Researcher: Which surface of the target does this binder cover?

Modeller: It lies across a face of strands and the neighbouring loops on a DUF4352 domain-containing protein from Pseudomonas. The 92-residue minibinder rests its third helix on that face and pairs its second strand with a target strand. Every structure and binding outcome here is computed, not measured.

Researcher: The target sequence is: MKNEFFLSSKQQKDVSGTANVLIDSLAPFNGVVETFVTNGEEVYVIARQQFDATRSGSLMFNFKTDITNGKHDYETGSGLYIFYNLIEKTDDWEKLTPYPAVYGSGTVTVSFDYAKGTLAVEFDLEVQNNSTEPKLKAIGAFRDVSGLEHVKK

The starting binder is: GKKIRTIDLNPKPVPEDASEEELEAALDAQIERVAEAIRRGASAEELTREVAIAIAIIVQLDNPQELIEFLVFRLHMATRSEGDADFRIPRN

Backbone model:
Amino acid sequence: MKNEFFLSSKQQKDVSGTANVLIDSLAPFNGVVETFVTNGEEVYVIARQQFDATRSGSLMFNFKTDITNGKHDYETGSGLYIFYNLIEKTDDWEKLTPYPAVYGSGTVTVSFDYAKGTLAVEFDLEVQNNSTEPKLKAIGAFRDVSGLEHVKK
Amino acid sequence: GKKIRTIDLNPKPVPEDASEEELEAALDAQIERVAEAIRRGASAEELTREVAIAIAIIVQLDNPQELIEFLVFRLHMATRSEGDADFRIPRN
Repeated sequence: MKNEFFLSSKQQKDVSGTANVLIDSLAPFNGVVETFVTNGEEVYVIARQQFDATRSGSLMFNFKTDITNGKHDYETGSGLYIFYNLIEKTDDWEKLTPYPAVYGSGTVTVSFDYAKGTLAVEFDLEVQNNSTEPKLKAIGAFRDVSGLEHVKK
Repeated sequence: GKKIRTIDLNPKPVPEDASEEELEAALDAQIERVAEAIRRGASAEELTREVAIAIAIIVQLDNPQELIEFLVFRLHMATRSEGDADFRIPRN
């Protein structure tokens, strides 16, 4: 069985791209792509933004390498994962507040070229920290992503 | 109710002098253990413990923060019915 959770142990050198998301009631996210990797079965793309000395955000998209290009419903069993993290670091601790995308809440449009190692994504869906919290509308994109790196396994 | 789940980074599954290759192999094995635990519906306590071990190995590898964030996401999704929303990683 291929490893479902992977990332390179080394920082990527030749990755580029940007990402943004507007999430109701949260600060706008405008990040830089720092990770764009594949093990041949799955792809991860991750963008990050430092908001100030202690706060940052990260936006992650995960999908299968055999994804068909075009518009997809964000559904259970699709092999698609989108999530946003709010991160706060202090001297004593790091706090992560995840905002996973809600299955059934919208769409993701993917343009992935595996051979060239390029990606563009648009999504319009909802995210939710916890089932007791409100669902928040989330509209965003990854743009001009390139530099896909093959990692072990 | 809202809770903060603390991820304790002080497990000792791998020797301090392990090579990078040994640590990578241990991480792969631990990630498979986490995936298996999620599939069988393990308790939040067990999942937190298994994820904490994976994160501790990542820290030994001087690995990027992104995998830690992804593991916390997977733990959150697997345990959200128990009311957990936020996570705290103590600094050592």

Each step is compared with the parent, the best design so far. What comes of isoleucine in place of Phe70, in the binder's third helix?

Modeller: This variant is expected to be a much stronger binder and becomes the parent. Phe70 lies against the target's Phe5, Tyr44 and Met60, whereas isoleucine keeps Tyr44 and meets Leu7 and Ile46. A compact, branched side chain probably fits this hydrophobic patch better. Contacts also shift elsewhere, with binder Lys2 gaining a salt bridge to target Glu133.

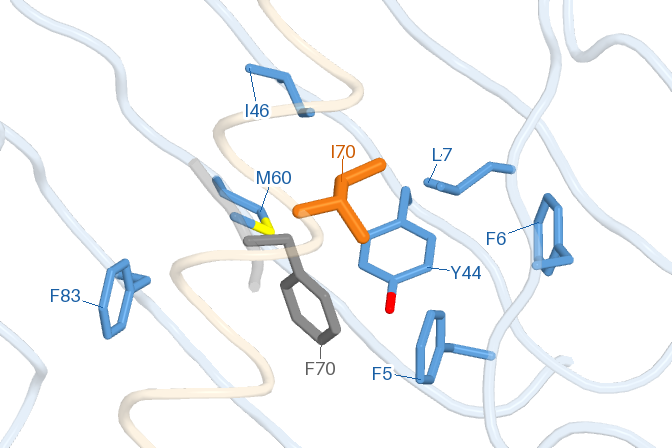
Isoleucine (orange) in place of Phe70 (gray), with target residues in blue, including Phe5, Leu7, Tyr44 and Ile46. Throughout, dashed lines are the polar contacts of just the one model drawn; a bond that most other predictions lack is treated as absent in the text.

Researcher: And tryptophan in place of Gln65, in the same helix?

Modeller: That is predicted to be very damaging. Glutamine hydrogen bonds to the target's Lys89 and Glu94, while tryptophan only leans on Glu94. An amide can both donate and accept hydrogen bonds, which likely suits this charged pair.

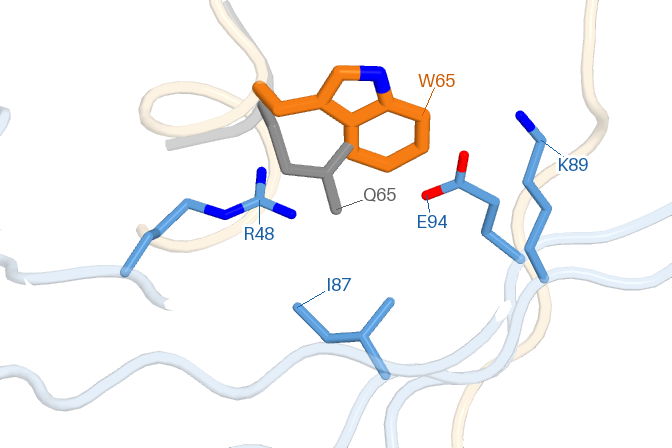
Tryptophan in place of Gln65, near target Arg48, Lys89 and Glu94.

Researcher: What about asparagine in place of Glu69, one turn along?

Modeller: The change is computed to be unfavorable. Both side chains hydrogen bond to target Ser58, but the shorter, neutral asparagine loses the salt bridge to target Arg48 and the contact with Ile87. Charge and reach both seem useful here.

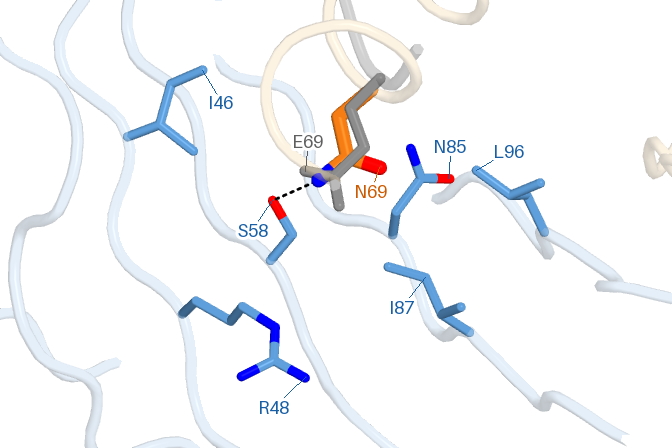
Asparagine in place of Glu69, with target Arg48, Ser58 and Ile87.

Researcher: Suppose the binder has phenylalanine in place of Ile70 and alanine in place of Phe73.

Modeller: It is expected to be a far weaker binder. Phe73 reaches from the third helix across the target's Tyr44, Met60, Tyr81 and Phe83, and alanine retains only Phe83. Position 70 also gives up target Leu7 and Ile46 for other neighbours. Uncovering the aromatic patch plausibly hurts, though this step cannot apportion the loss.

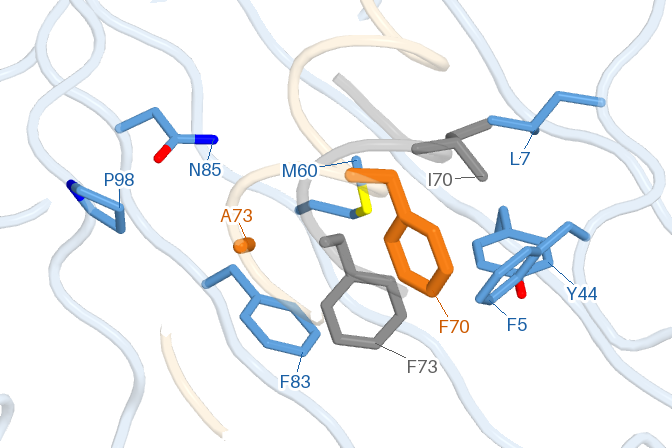
Phenylalanine in place of Ile70 and alanine in place of Phe73, with target Tyr44, Met60 and Phe83.

Researcher: How does tryptophan in place of Glu66 fare?

Modeller: It is predicted to be damaging. This helix position keeps its contact with target Ile46, and the ring adds Phe6 and Thr35, so local packing does not explain the result. Farther away, binder Lys2 loses its hold on target Asn129, Asn130 and Glu133.

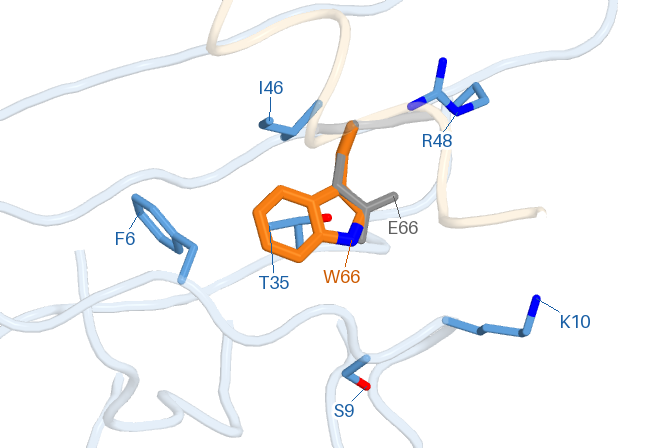
Tryptophan in place of Glu66, beside target Phe6, Thr35 and Ile46.

Researcher: What of asparagine in place of Ile31, in the first helix, with leucine in place of Arg88, in the second strand?

Modeller: Together they are computed to be favorable, and both enter the parent. Ile31 touches the target's Phe5 and Leu7, while asparagine only grazes Phe5. Leucine rests on target Trp93 as arginine does, perhaps offering the ring a better nonpolar partner. Binder Asp84 also gains a hydrogen bond to target Ser131. Neither change can be credited alone.

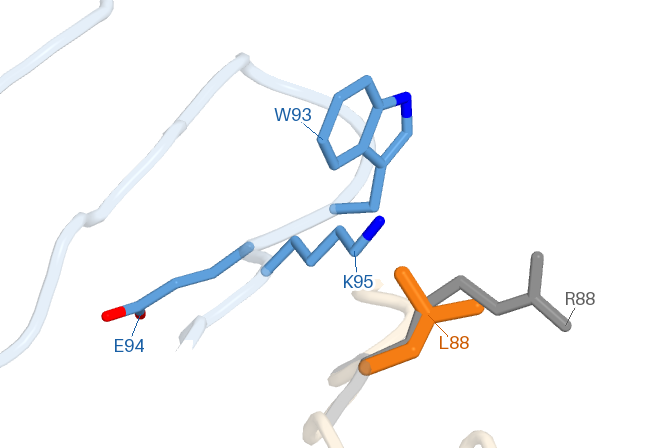
Leucine in place of Arg88, with target Trp93, Glu94 and Lys95.

Researcher: And valine in place of Ile70, with glutamine in place of Phe87?

Modeller: The pair is predicted to be severely damaging. In the parent, Ile70 meets target Leu7, Tyr44 and Ile46, and Phe87, in the second strand, covers target Pro98. The variant cannot be placed reliably on the target, so its contacts are unknown. Reduced hydrophobic surface is one possible cause.

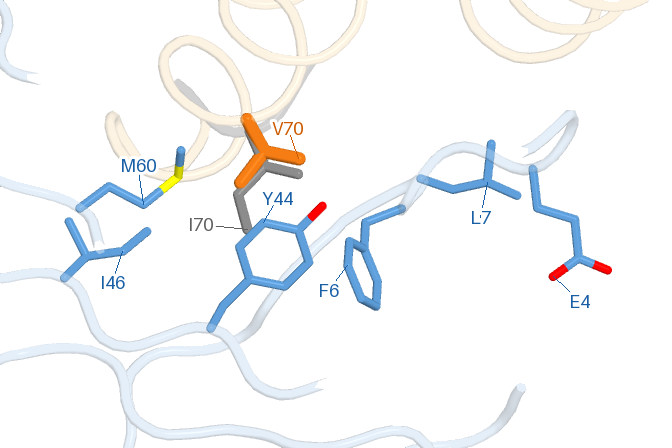
Valine in place of Ile70, with target Leu7, Tyr44 and Ile46.

Researcher: What happens with phenylalanine in place of Ile70 and arginine in place of Met77, both in the third helix?

Modeller: The result is expected to be a weaker binder. Arginine preserves methionine's contact with target Tyr81 and adds hydrogen bonds to Tyr44 and Asn62, but phenylalanine loses target Ile46. Given the first step, Phe70 is the likelier liability, and arginine's own effect remains open.

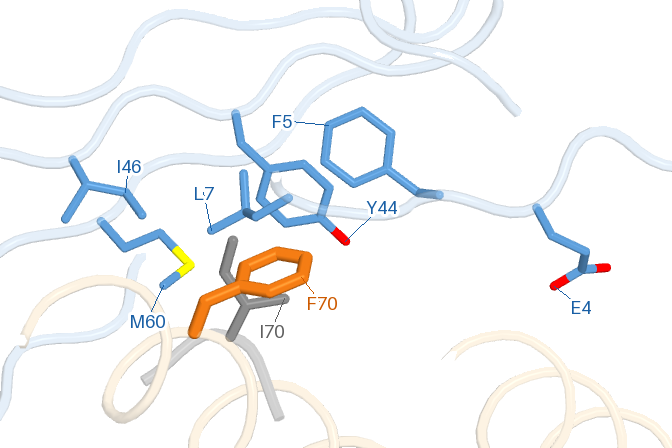
Phenylalanine in place of Ile70, among target Leu7, Tyr44 and Ile46.

Researcher: In the binder's loops, what about isoleucine in place of Asn63 and aspartate in place of Ala85?

Modeller: That combination is computed to be highly unfavorable. Position 63 still touches target Ser9, and position 85 still only skims target Pro98, so these contacts explain little. Binder Asp84 loses its hydrogen bonds to target Ser131, possibly because an adjacent negative charge disturbs its loop, but either change could be responsible.

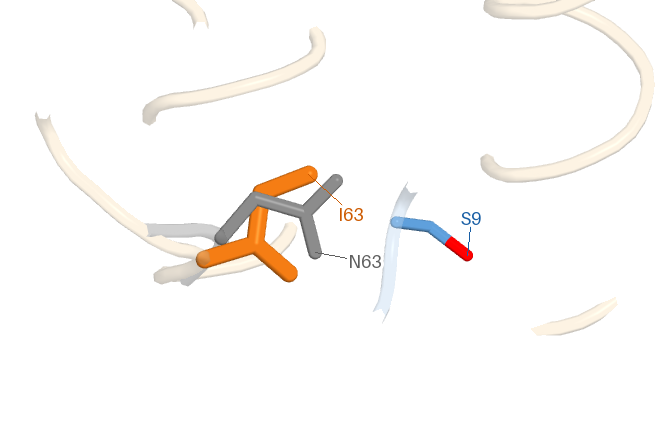
Isoleucine in place of Asn63, next to target Ser9.

Researcher: How about tyrosine in place of Phe87?

Modeller: It is predicted to be tolerated, about level with the parent, which keeps phenylalanine. Either ring lies on target Pro98, and the backbone hydrogen bond to target Leu96 persists. The hydroxyl appears to add little.

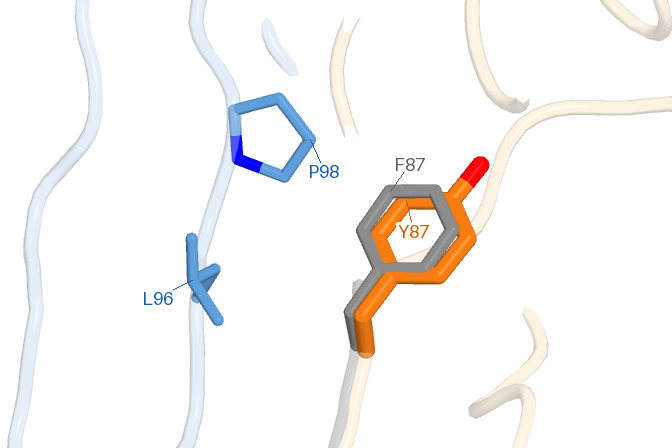
Tyrosine in place of Phe87, with target Leu96 and Pro98.

Researcher: And leucine in place of Phe87?

Modeller: Leucine is predicted to be very damaging. The backbone bond to target Leu96 survives, but the Pro98 contact disappears, as do binder Asp84's bonds to target Ser131. Aromatic rings stack well on proline, which may be why tyrosine serves here and leucine falls short.

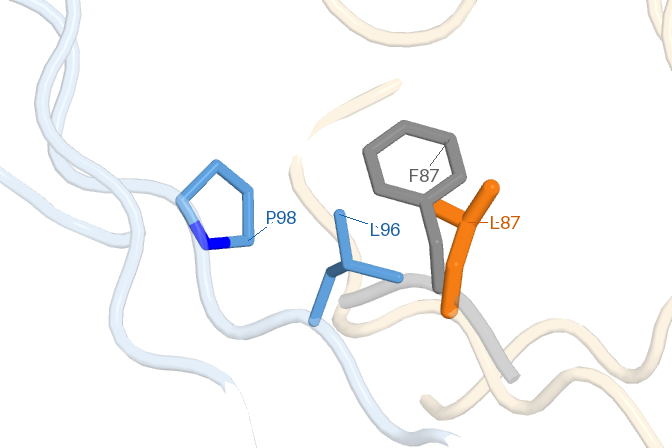
Leucine in place of Phe87, with target Leu96 and Pro98.

Researcher: Farther along that strand, what does arginine in place of Pro90 do?

Modeller: It is predicted to be advantageous and is carried into the parent. Proline brushes target Asp92 and Trp93, and arginine only brushes Asp92, so direct contacts do not account for the gain. Removing proline may relax the strand, or a positive charge may suit the acidic surroundings.

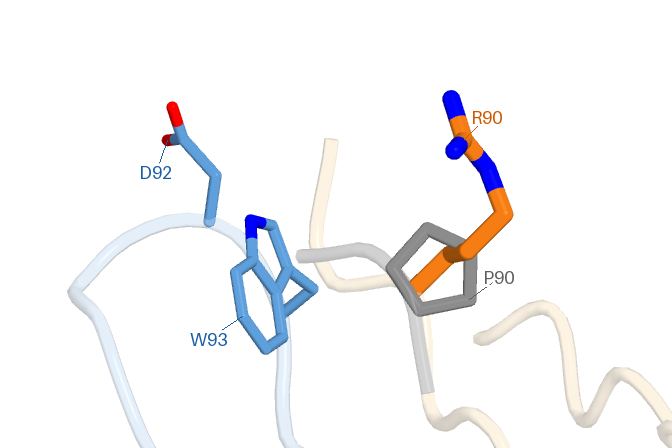
Arginine in place of Pro90, near target Asp92 and Trp93.

Researcher: Back in the third helix, what about aspartate in place of Glu66?

Modeller: This step is computed to be unfavorable. Glutamate reaches target Thr35 and Ile46, despite lying near the like-charged Glu34. Aspartate hydrogen bonds to Thr35 but loses Ile46. Since tryptophan also falls behind, the site may prefer a polar side chain of glutamate's length.

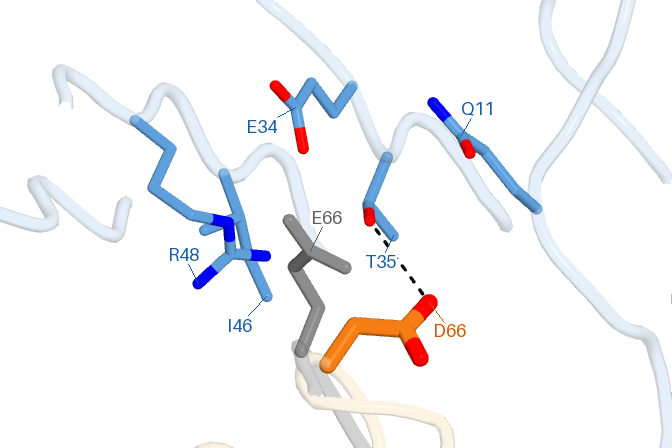
Aspartate in place of Glu66, with target Glu34, Thr35 and Ile46.

Researcher: And asparagine in place of Pro64, in the loop before that helix?

Modeller: The effect is computed to be roughly neutral, and the parent stays. Proline sits against target Lys10 and Gln11, whereas asparagine makes only glancing contact with Ser8 and Ser9. That proline packing therefore seems dispensable.

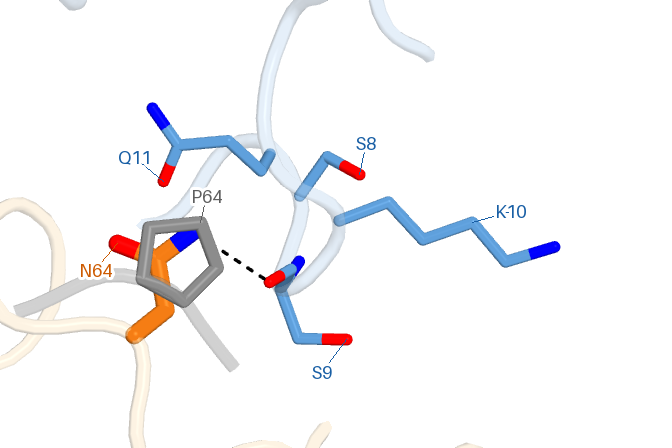
Asparagine in place of Pro64, alongside target Ser8, Ser9, Lys10 and Gln11.

Researcher: What comes of tryptophan in place of both Ile70 and Ala85?

Modeller: That design is expected to be a much weaker binder. Trp70 keeps target Tyr44 but trades Ile46 for Asn3, while Trp85 reaches target Asn129 and Asn130, where alanine only skims Pro98. Binder Phe73 loses target Tyr44 and Asn62, suggesting that added bulk shifts the helix, though the two changes are not separated.

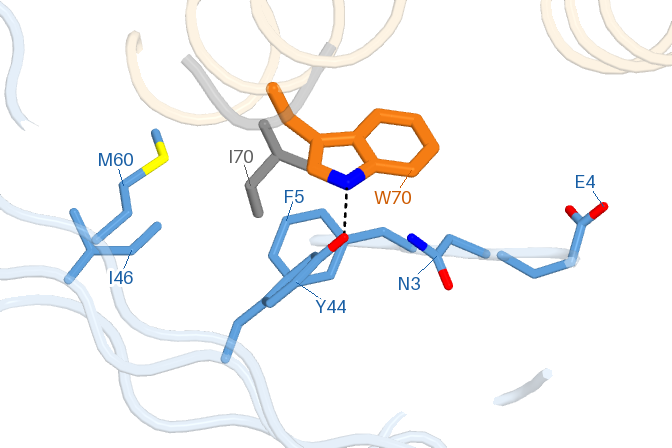
Tryptophan in place of Ile70, with target Asn3, Tyr44 and Ile46.

Researcher: Which design is best overall?

Modeller: The one carrying Asn31, Ile70, Leu88 and Arg90, which is expected to be a far stronger binder than the start. Its sequence is: GKKIRTIDLNPKPVPEDASEEELEAALDAQNERVAEAIRRGASAEELTREVAIAIAIIVQLDNPQELIEILVFRLHMATRSEGDADFLIRRN

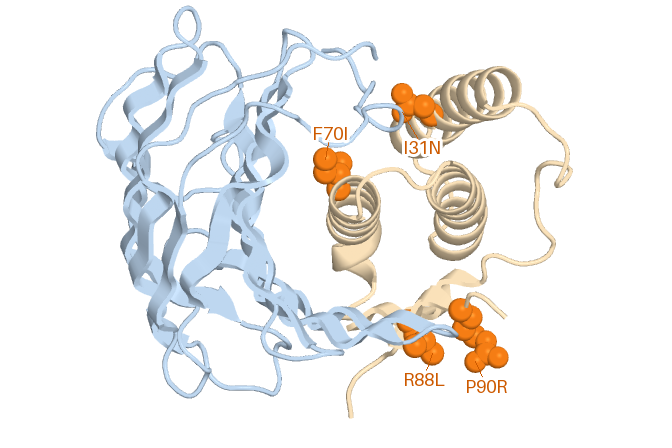
The final complex, with the target pale blue, the binder pale orange and side chains that differ from the start as orange spheres.

Researcher: So what does this target want from a binder?

Modeller: The predictions favor a helix with a hydrophobic centre and polar flanks. Binder Ile70 sits on target Tyr44 and Ile46, and Phe73 spreads over the neighbouring aromatic patch. Around them, they favor glutamine at 65 for hydrogen bonds, glutamate at 66 for reach, and glutamate at 69 to pair with target Arg48.

Along the binder's strand, they favor backbone pairing with target Glu94 and Leu96, an aromatic ring at 87 over target Pro98, and arginine over proline at 90. Leu88 and Asn31 are supported only together.

They disfavor tryptophan at 65 or 66, shorter side chains at 66 or 69, leucine at 87 and aromatic bulk at 70. Alanine at 73, isoleucine at 63 and aspartate or tryptophan at 85 are also suspect, though each appears only alongside another change.